The target is an anti-sigma factor antagonist from a Leptospiraceae bacterium.

Target sequence: MSSDFNEEAEILSVVIQSGELLAIRLNEDLKMENAPEFFEGFQQALEDTHSTVVVDFSRIRFVDSSGVGILLKCAHSIRNRGGRFRILGLSRALLSVFKLAGLLKIFEVMENEQAQKEYPALFE

Starting nanobody, numbered sequentially along the chain: QVQLQESGGGLVQAGGSLRLSCAASGSIGSILAGGWYRQAPGKLRELVAAIIVAGVTDYADSVKGRFTISRDNAKNTVYLQMNSLKAEDTAVYYCNALFTSSREYYNYWGQGTQVTVSS

A model of the two together, with the target as the first chain:
């Protein structure tokens, strides 16, 4: 048990960290200025037993190119070990941006109804 | 004001190659994603290839192994190298780029360039 300064990193919160599931929630728009902090928080929360990672976007409305890059880096690291990287909670506007940028073909983005069925604890 | 300038289209024989270029000009923000779409007569516009931040690429199944998308960030230019061209590749090819600036998103299209593959 080493550091407590990262228990509530400003950029993300760990919502579920048990079994095969890591669920994290973004607390700020993901941008160049905070993308490294997000990556460090993600790496610190990730355990070898996690085979599914879920990132909750319900609190944010904007992601820049650095933010997308960091998300891709995270997704690739999970997929390279046979895992699954999923995004949920996108606003209607941000979903439209993901669609236009072709990101729905490289990220698994869940609709709210499906996400609520599969991860009900995130919606309580 | 951003303008996308396409070049490199034309007439080519089956089995041949073309390289399309799409240069962005003007004072712009960061490119979030760039891509090439195509539209053949009587068909819907379809994605051919996309390149996003960190160099991650995506291709339509029909062009995998034959087409390569790349970009030169210093020139704000996106390229599509098209090899082993087939008659079914005949279409108008459009460049698309999505930019971010001032916490907003801007989506621009080029005018299109004709690619014709003769048998």
């Amino acid at each position: 048990m080493s550091s407590d300064f990262n228990e509530e990193a400003e950029i993300l919160s760990v919502v579920i960290q048990s079994g095969e599931l890591l669920a994290i929630r973004l607390n700020e728009d993901l941008k160049m200025e905070n993308a490294p902090e997000f990556f460090e928080g993600f790496q610190q929360a990730l355990e070898d037993t996690h085979s599914t990672v879920v990132v909750d976007f319900s609190r944010i409305r904007f992601v820049d190119s650095s933010g997308v890059g960091i998300l891709l880096k995270c997704a690739h690291s999970i997929r390279n070990r046979g895992g699954r990287f999923r995004i949920l909670g996108l606003s209607r506007a941000l979903l439209s941006v993901f669609k236009l940028a072709g990101l729905l073909k490289i990220f698994e983005v869940m609709e709210n109804e499906q996400a609520q069925k599969e991860y009900p604890a995130l919606f309580e | 004001q951003v303008q996308l300038q396409e070049s490199g289209g034309g007439l080519v024989q089956a089995g041949g190659s073309l390289r399309l270029s799409c240069a962005a000009s003007g004072s712009i923000g960061s490119i979030l994603a760039g891509g090439w779409y195509r539209q053949a007569p009587g068909k819907l516009r379809e994605l051919v290839a996309a390149i996003i931040v960190a160099g991650v690429t995506d291709y339509a199944d029909s062009v995998k192994g034959r087409f390569t998308i790349s970009r030169d960030n210093a020139k704000n230019t996106v390229y599509l190298q098209m090899n082993s061209l087939k008659a079914e590749d005949t279409a108008v090819y459009y460049c698309n780029a999505l930019f971010t600036s001032s916490r907003e998103y801007y989506n621009y299209w080029g005018q299109g360039t004709q690619v014709t593959v003769s048998s």

All structures and binding outcomes here are computational predictions, with no experimental measurements behind them.

## Design 1: V53K, R103I, Y105F

Is the nanobody with V53K, R103I and Y105F worse at binding than its parent, the starting sequence? Yes, it is predicted to be far worse, and the parent stays.

In the parent, CDR2 residue V53 rests against target S65 and V68. In CDR3, R103 touches target F62 near the like-charged K31, while Y105 lies against target F62, L94 and V97 and hydrogen-bonds to the V63 backbone. The variant has no reliable pose. Losing the tyrosine hydroxyl or putting a charge beside target V68 could each be responsible.

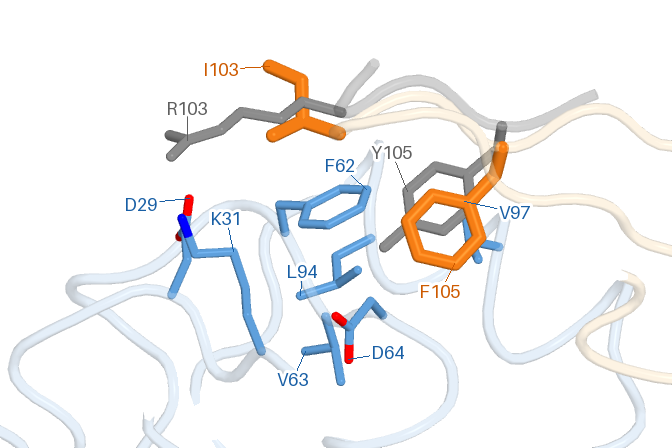
Y105F and R103I, laid onto the parent's pose near target K31, F62, V63, L94 and V97, with old side chains gray, new ones orange and target residues blue. The close-ups each come from a single predicted structure, whose polar contacts are dashed; the discussion ignores those that don't recur across predictions.

## Design 2: V53D, E104Y, Y105S

What is the expected outcome of V53D, E104Y and Y105S? Binding is likely to be severely impaired, so none is kept.

The model cannot place this variant with confidence. Binder E104 only grazes target F62, so it has little contact to lose. Serine, however, is too short to fill the space of binder Y105, and aspartate at 53 would bring a charge to the greasy target V68.

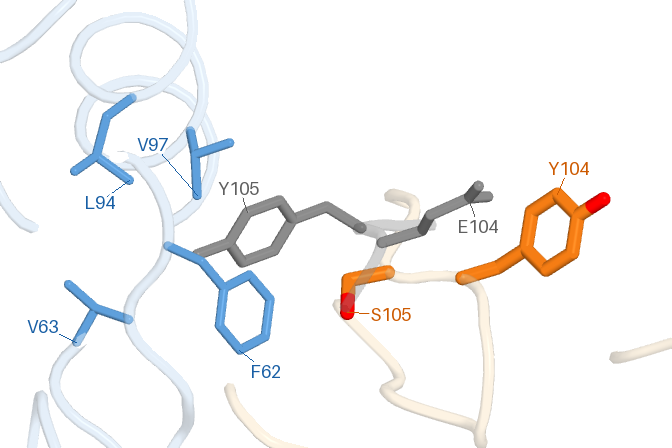
Y105S and E104Y, laid onto the parent's pose beside target F62, V63, L94 and V97.

## Design 3: S30I, L32F, Y105I

Are S30I, L32F and Y105I a help, a hindrance or neither? Together they are a large predicted hindrance, and the parent is unchanged.

In the parent's CDR1, S30 brushes target S65, and L32 meets S65 and V68. No dependable pose emerges after the mutations. Isoleucine keeps binder position 105 hydrophobic but offers neither a ring nor a hydroxyl, a plausible cost that cannot be separated from the CDR1 changes.

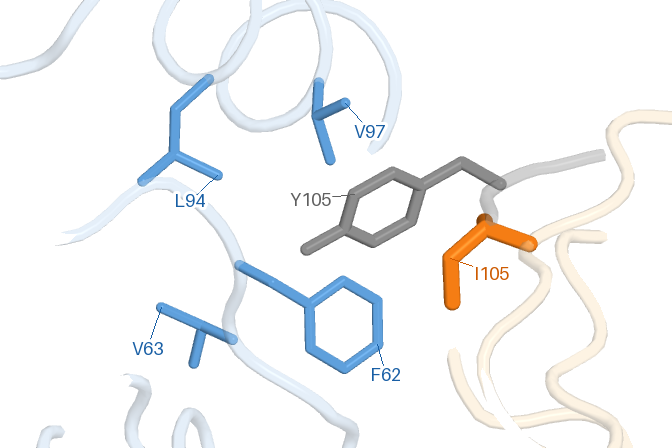
Y105I, laid onto the parent's pose beside target F62, V63, L94 and V97.

## Design 4: I52W, E104V

Is the pair I52W and E104V favourable for binding? No, it is predicted to be unfavourable and is dropped.

Binder I52, in CDR2, sits against the helical target residues L103 and I106. Tryptophan is also hydrophobic but much larger, and may not fit there. The variant's placement is uncertain, so crowding is only an inference, and E104V could contribute.

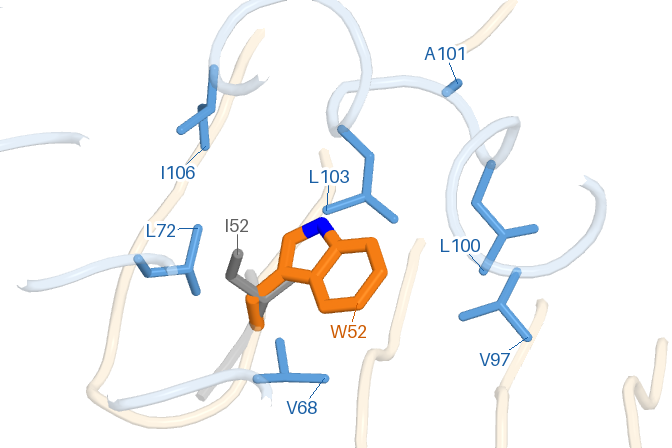
I52W among target V68, L72, A101, L103 and I106.

## Design 5: V56F, R103D

Does the design with V56F and R103D hold the target more tightly? The prediction says yes, and it becomes the parent.

In CDR2, valine at 56 reaches only target I106, whereas phenylalanine also reaches L72, covering more nonpolar surface. In CDR3, arginine at 103 puts a positive charge near target K31. Aspartate turns that repulsion into a salt bridge and keeps the contact with target F62. Both mutations make chemical sense, though their shares of the gain are unknown.

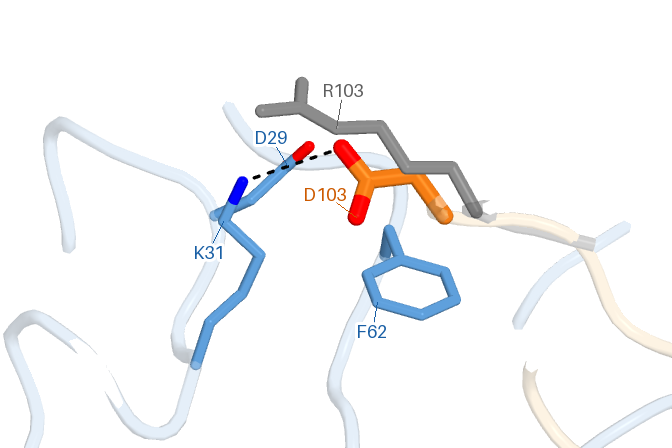
R103D beside target D29, K31 and F62.

## Design 6: A33M, D103W

With A33M and D103W, is the nanobody expected to keep, gain or lose binding? It is expected to lose a great deal, and neither mutation carries forward.

Binder A33, in CDR1, meets target A101, a pairing of small side chains that may leave no room for methionine. Tryptophan at binder 103 gives up the charge that pairs with target K31. Either could explain why the model finds no convincing pose.

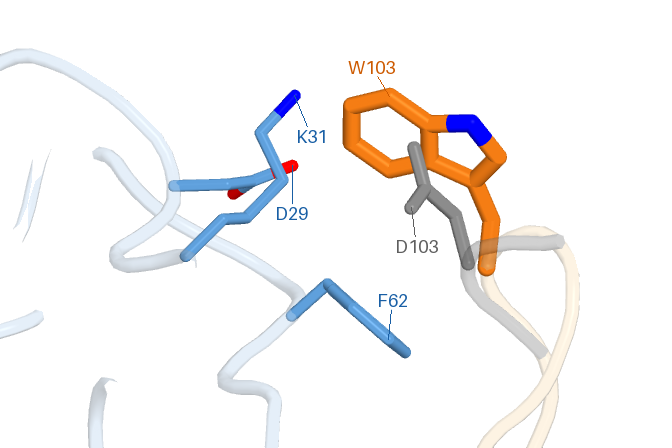
D103W near target D29, K31 and F62.

## Design 7: I52L, T100V, D103L

Do I52L, T100V and D103L make binding worse? Yes, the prediction is much worse, and design 5 remains the parent.

Leucine shifts the branch point of binder residue 52, which touches target I106. Valine removes the hydroxyl of CDR3 residue T100, which touches target F62. D103L is the sharpest chemical change, since leucine cannot form the salt bridge to target K31. Without a trustworthy pose, the loss cannot be assigned to any one of them.

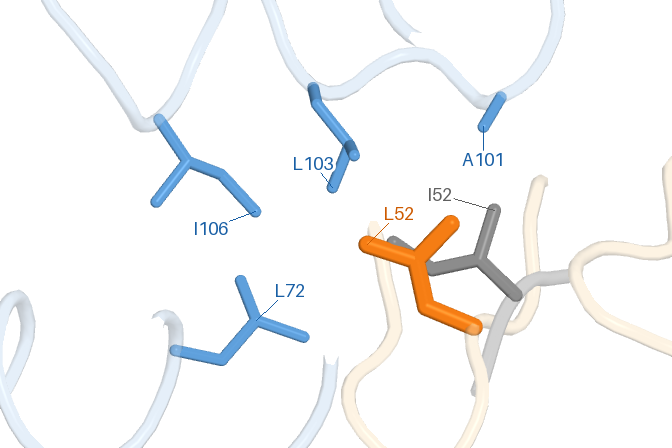
I52L near target L72, A101, L103 and I106.

## Design 8: L32F, I52V, D58E

How is binding expected to respond to L32F, I52V and D58E? It is likely to be greatly improved, and all three pass into the new parent.

The parent's L32 touches target S65, V68 and A101. Phenylalanine keeps S65 and V68, leaves A101 and adds D64 and V97. The smaller valine at binder 52 meets target L103 in place of I106. In CDR2, E58 preserves the aspartate's salt bridge to target K105 and also touches G102.

Other contacts shift too. Framework Y37 now lies against target L100 and hydrogen-bonds to its backbone, and binder A50 meets target A101. Binder V53 lets go of target V68, and binder L98 of target A101. This suggests that the nanobody settles into a better fit overall. L32F also appears in design 3, so that loss may owe more to the accompanying mutations.

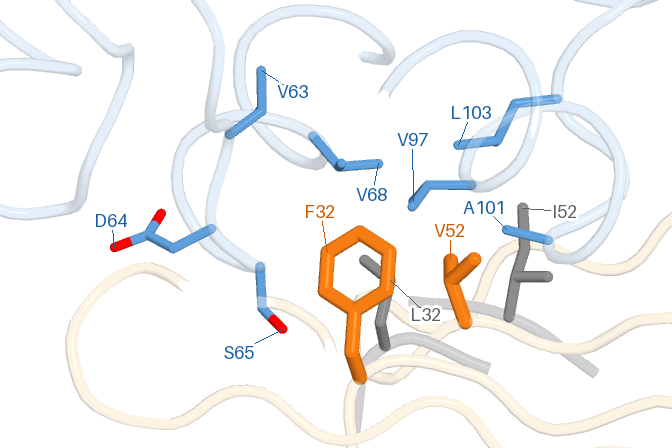
L32F and I52V near target D64, S65, V68, V97, A101 and L103.

## Design 9: F56I, E104G

What is the verdict on F56I with E104G: help, hindrance or neither? They are computed to be a major hindrance, so design 8 stays.

Binder F56 now spans target L72, L103 and I106, a patch that isoleucine is probably too small to cover. Glycine at binder 104 removes only a glancing contact with target F62, but could make CDR3 floppier. Both ideas are tentative, as the variant cannot be positioned reliably.

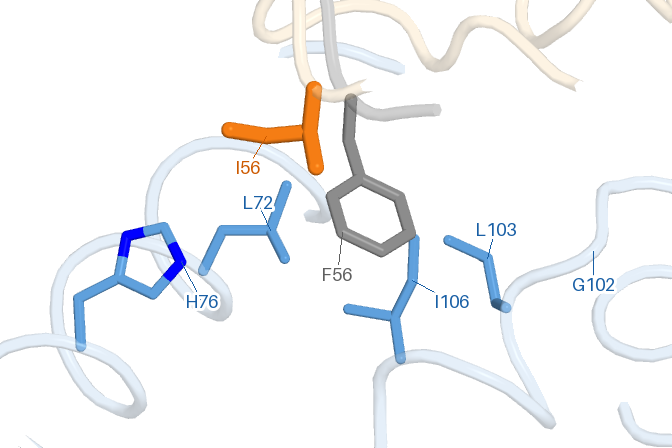
F56I facing target L72, L103 and I106.

## Design 10: L98N, E104S, Y105R

Would L98N, E104S and Y105R be a favourable change? No, the model finds them strongly unfavourable, and they are discarded.

CDR3 residue L98 contacts target V97 and L100, and binder Y105 covers the neighbouring surface of target F62, L94 and V97. Asparagine and arginine would bring polar groups into this hydrophobic area, where burying them is costly. That probably matters more than E104S, although there is no credible pose to confirm it.

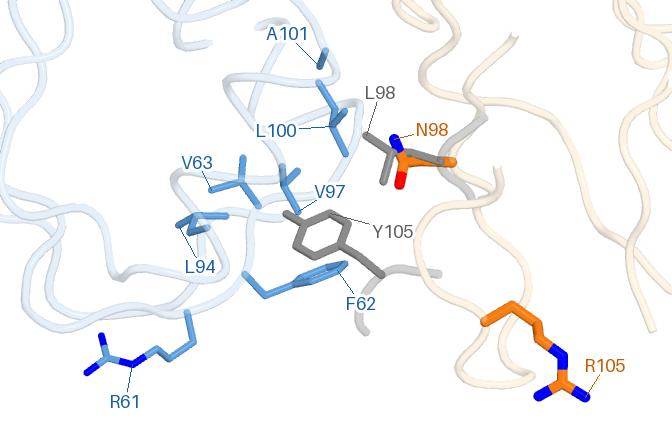
Y105R and L98N, laid onto the parent's pose near target F62, V63, L94, V97 and L100.

## Design 11: F32I, L98I, Y105D

Do F32I, L98I and Y105D tighten the grip on the target? Seemingly not: the predicted grip loosens sharply, and the parent stays.

The binding arrangement is unresolved. F32I removes the ring that reaches target D64 and V97, and Y105D replaces another ring with a short acid facing nonpolar residues. L98I, beside target V97 and L100, is the mildest change, but its own effect is hidden by the others.

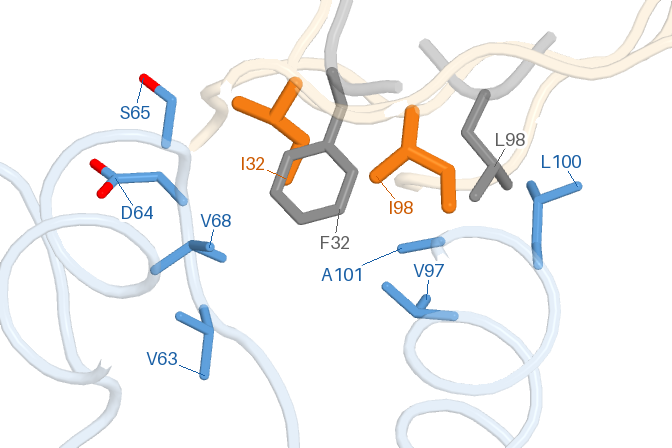
F32I and L98I near target D64, S65, V68, V97 and L100.

## Design 12: F56I, D103G

Should F56I with D103G keep, gain or lose binding? A large loss is predicted, and both are left behind.

Here the new contacts can be read. Binder I56 still touches target L72 and I106 but misses L103. Glycine at binder 103 loses the salt bridge to target K31 and only skims F62. It also ends the aspartate's repulsion with target D29, apparently too little compensation. Binder A50, V52 and E58 lose touch with target A101, L103 and G102 respectively, suggesting that CDR2 sits less snugly.

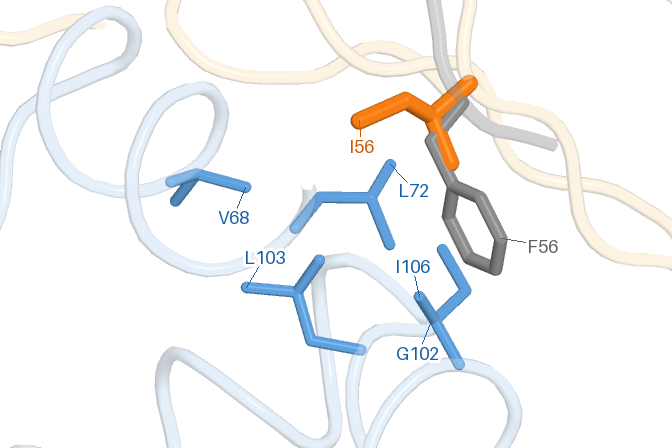
F56I near target V68, L72, G102, L103 and I106.

## Design 13: Y59F, D103S

Is the design with Y59F and D103S a worse binder than the parent? Yes, its predicted binding is weaker, and design 8 stands.

CDR2 residue Y59 only brushes target K105, and phenylalanine makes no lasting contact, though binder E58 now leans against that lysine. Serine at binder 103 keeps target F62 and hydrogen-bonds to K31. Trading a salt bridge for a neutral hydrogen bond is the likelier cause of the loss.

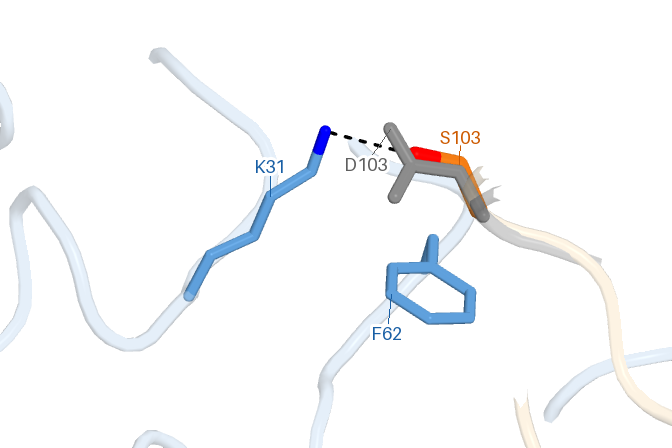
D103S beside target K31 and F62.

## Design 14: F56Y, Y59F, L98I

What outcome is expected from F56Y, Y59F and L98I? Binding is likely to improve, and this design takes over as the parent.

Binder Y56 retains the ring's contacts with target L72, L103 and I106, with no new hydrogen bond evident. Binder F59 remains marginal at target K105, and binder I98 keeps target L100 but loses V97. These contacts do not explain the gain. Still, Y59F and L98I are tolerated here, which points toward their companion mutations as the trouble in designs 13 and 11.

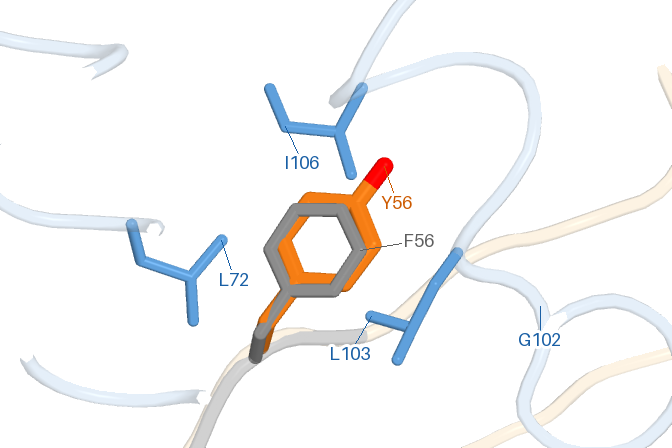
F56Y against target L72, G102, L103 and I106.

## Design 15: V52L, Y56W, Y105I

Do V52L, Y56W and Y105I help, hinder or do neither? They are predicted to hinder severely, and the parent is retained.

Leucine at binder 52 and tryptophan at 56 both add bulk beside target L103 and may crowd it. Y105I again removes the ring at target F62, L94 and V97, along with the hydrogen bond to V63. No well-defined pose is available to distinguish these costs.

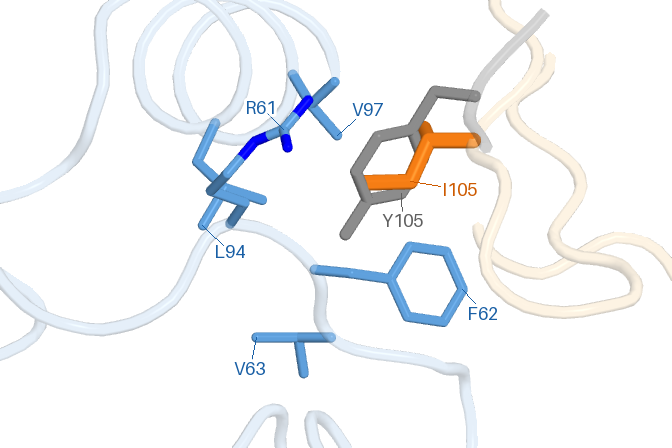
Y105I near target F62, V63, L94 and V97.

## What the target asks of a binder

Design 14 is the best overall, with a confidently modelled interface and far better predicted binding than the start. It carries L32F, I52V, V56Y, D58E, Y59F, L98I and R103D.

Final sequence: QVQLQESGGGLVQAGGSLRLSCAASGSIGSIFAGGWYRQAPGKLRELVAAIVVAGYTEFADSVKGRFTISRDNAKNTVYLQMNSLKAEDTAVYYCNAIFTSSDEYYNYWGQGTQVTVSS

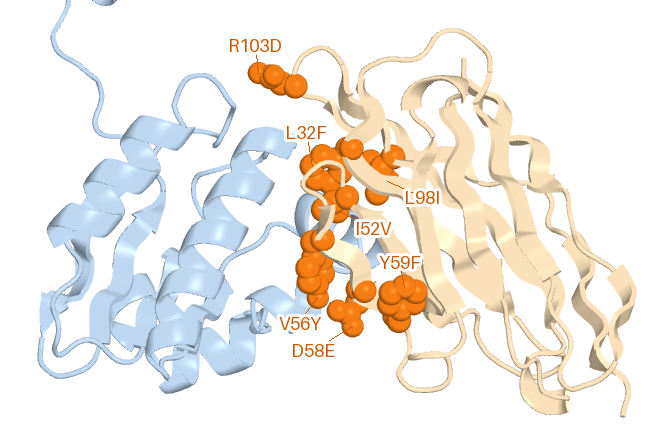
The final complex, with the target pale blue, the binder pale orange and side chains that differ from the start shown as orange spheres.

The predictions favor aromatic rings at three binder positions: phenylalanine at 32 against target S65, V68 and V97; tyrosine or phenylalanine at 56 across target L72, L103 and I106; and tyrosine at 105 against target F62, L94 and V97, hydrogen-bonded to the V63 backbone. Every design that replaces binder Y105 fares far worse, though each has other mutations too.

Between the rings, the favored side chains are compact and nonpolar. Binder A33 and A50 meet target A101, V52 meets target L103, and V53 meets target S65. Target L100 is covered by binder I98 and framework Y37 and W109, with Y37 also hydrogen-bonding to its backbone.

The target's lysines are best met by acids: binder D103 for K31, and binder E58 and framework D61 for K105. These pairings persist despite like charges nearby, target D29 at the first and binder K64 at the second.

The predictions argue against losing the acid at binder 103, replacing the three rings with nonaromatic side chains, adding bulk at 33 or 52, and placing charged or polar groups at 53 or 98. Because every design combines mutations, these preferences are inferences from the pattern as a whole.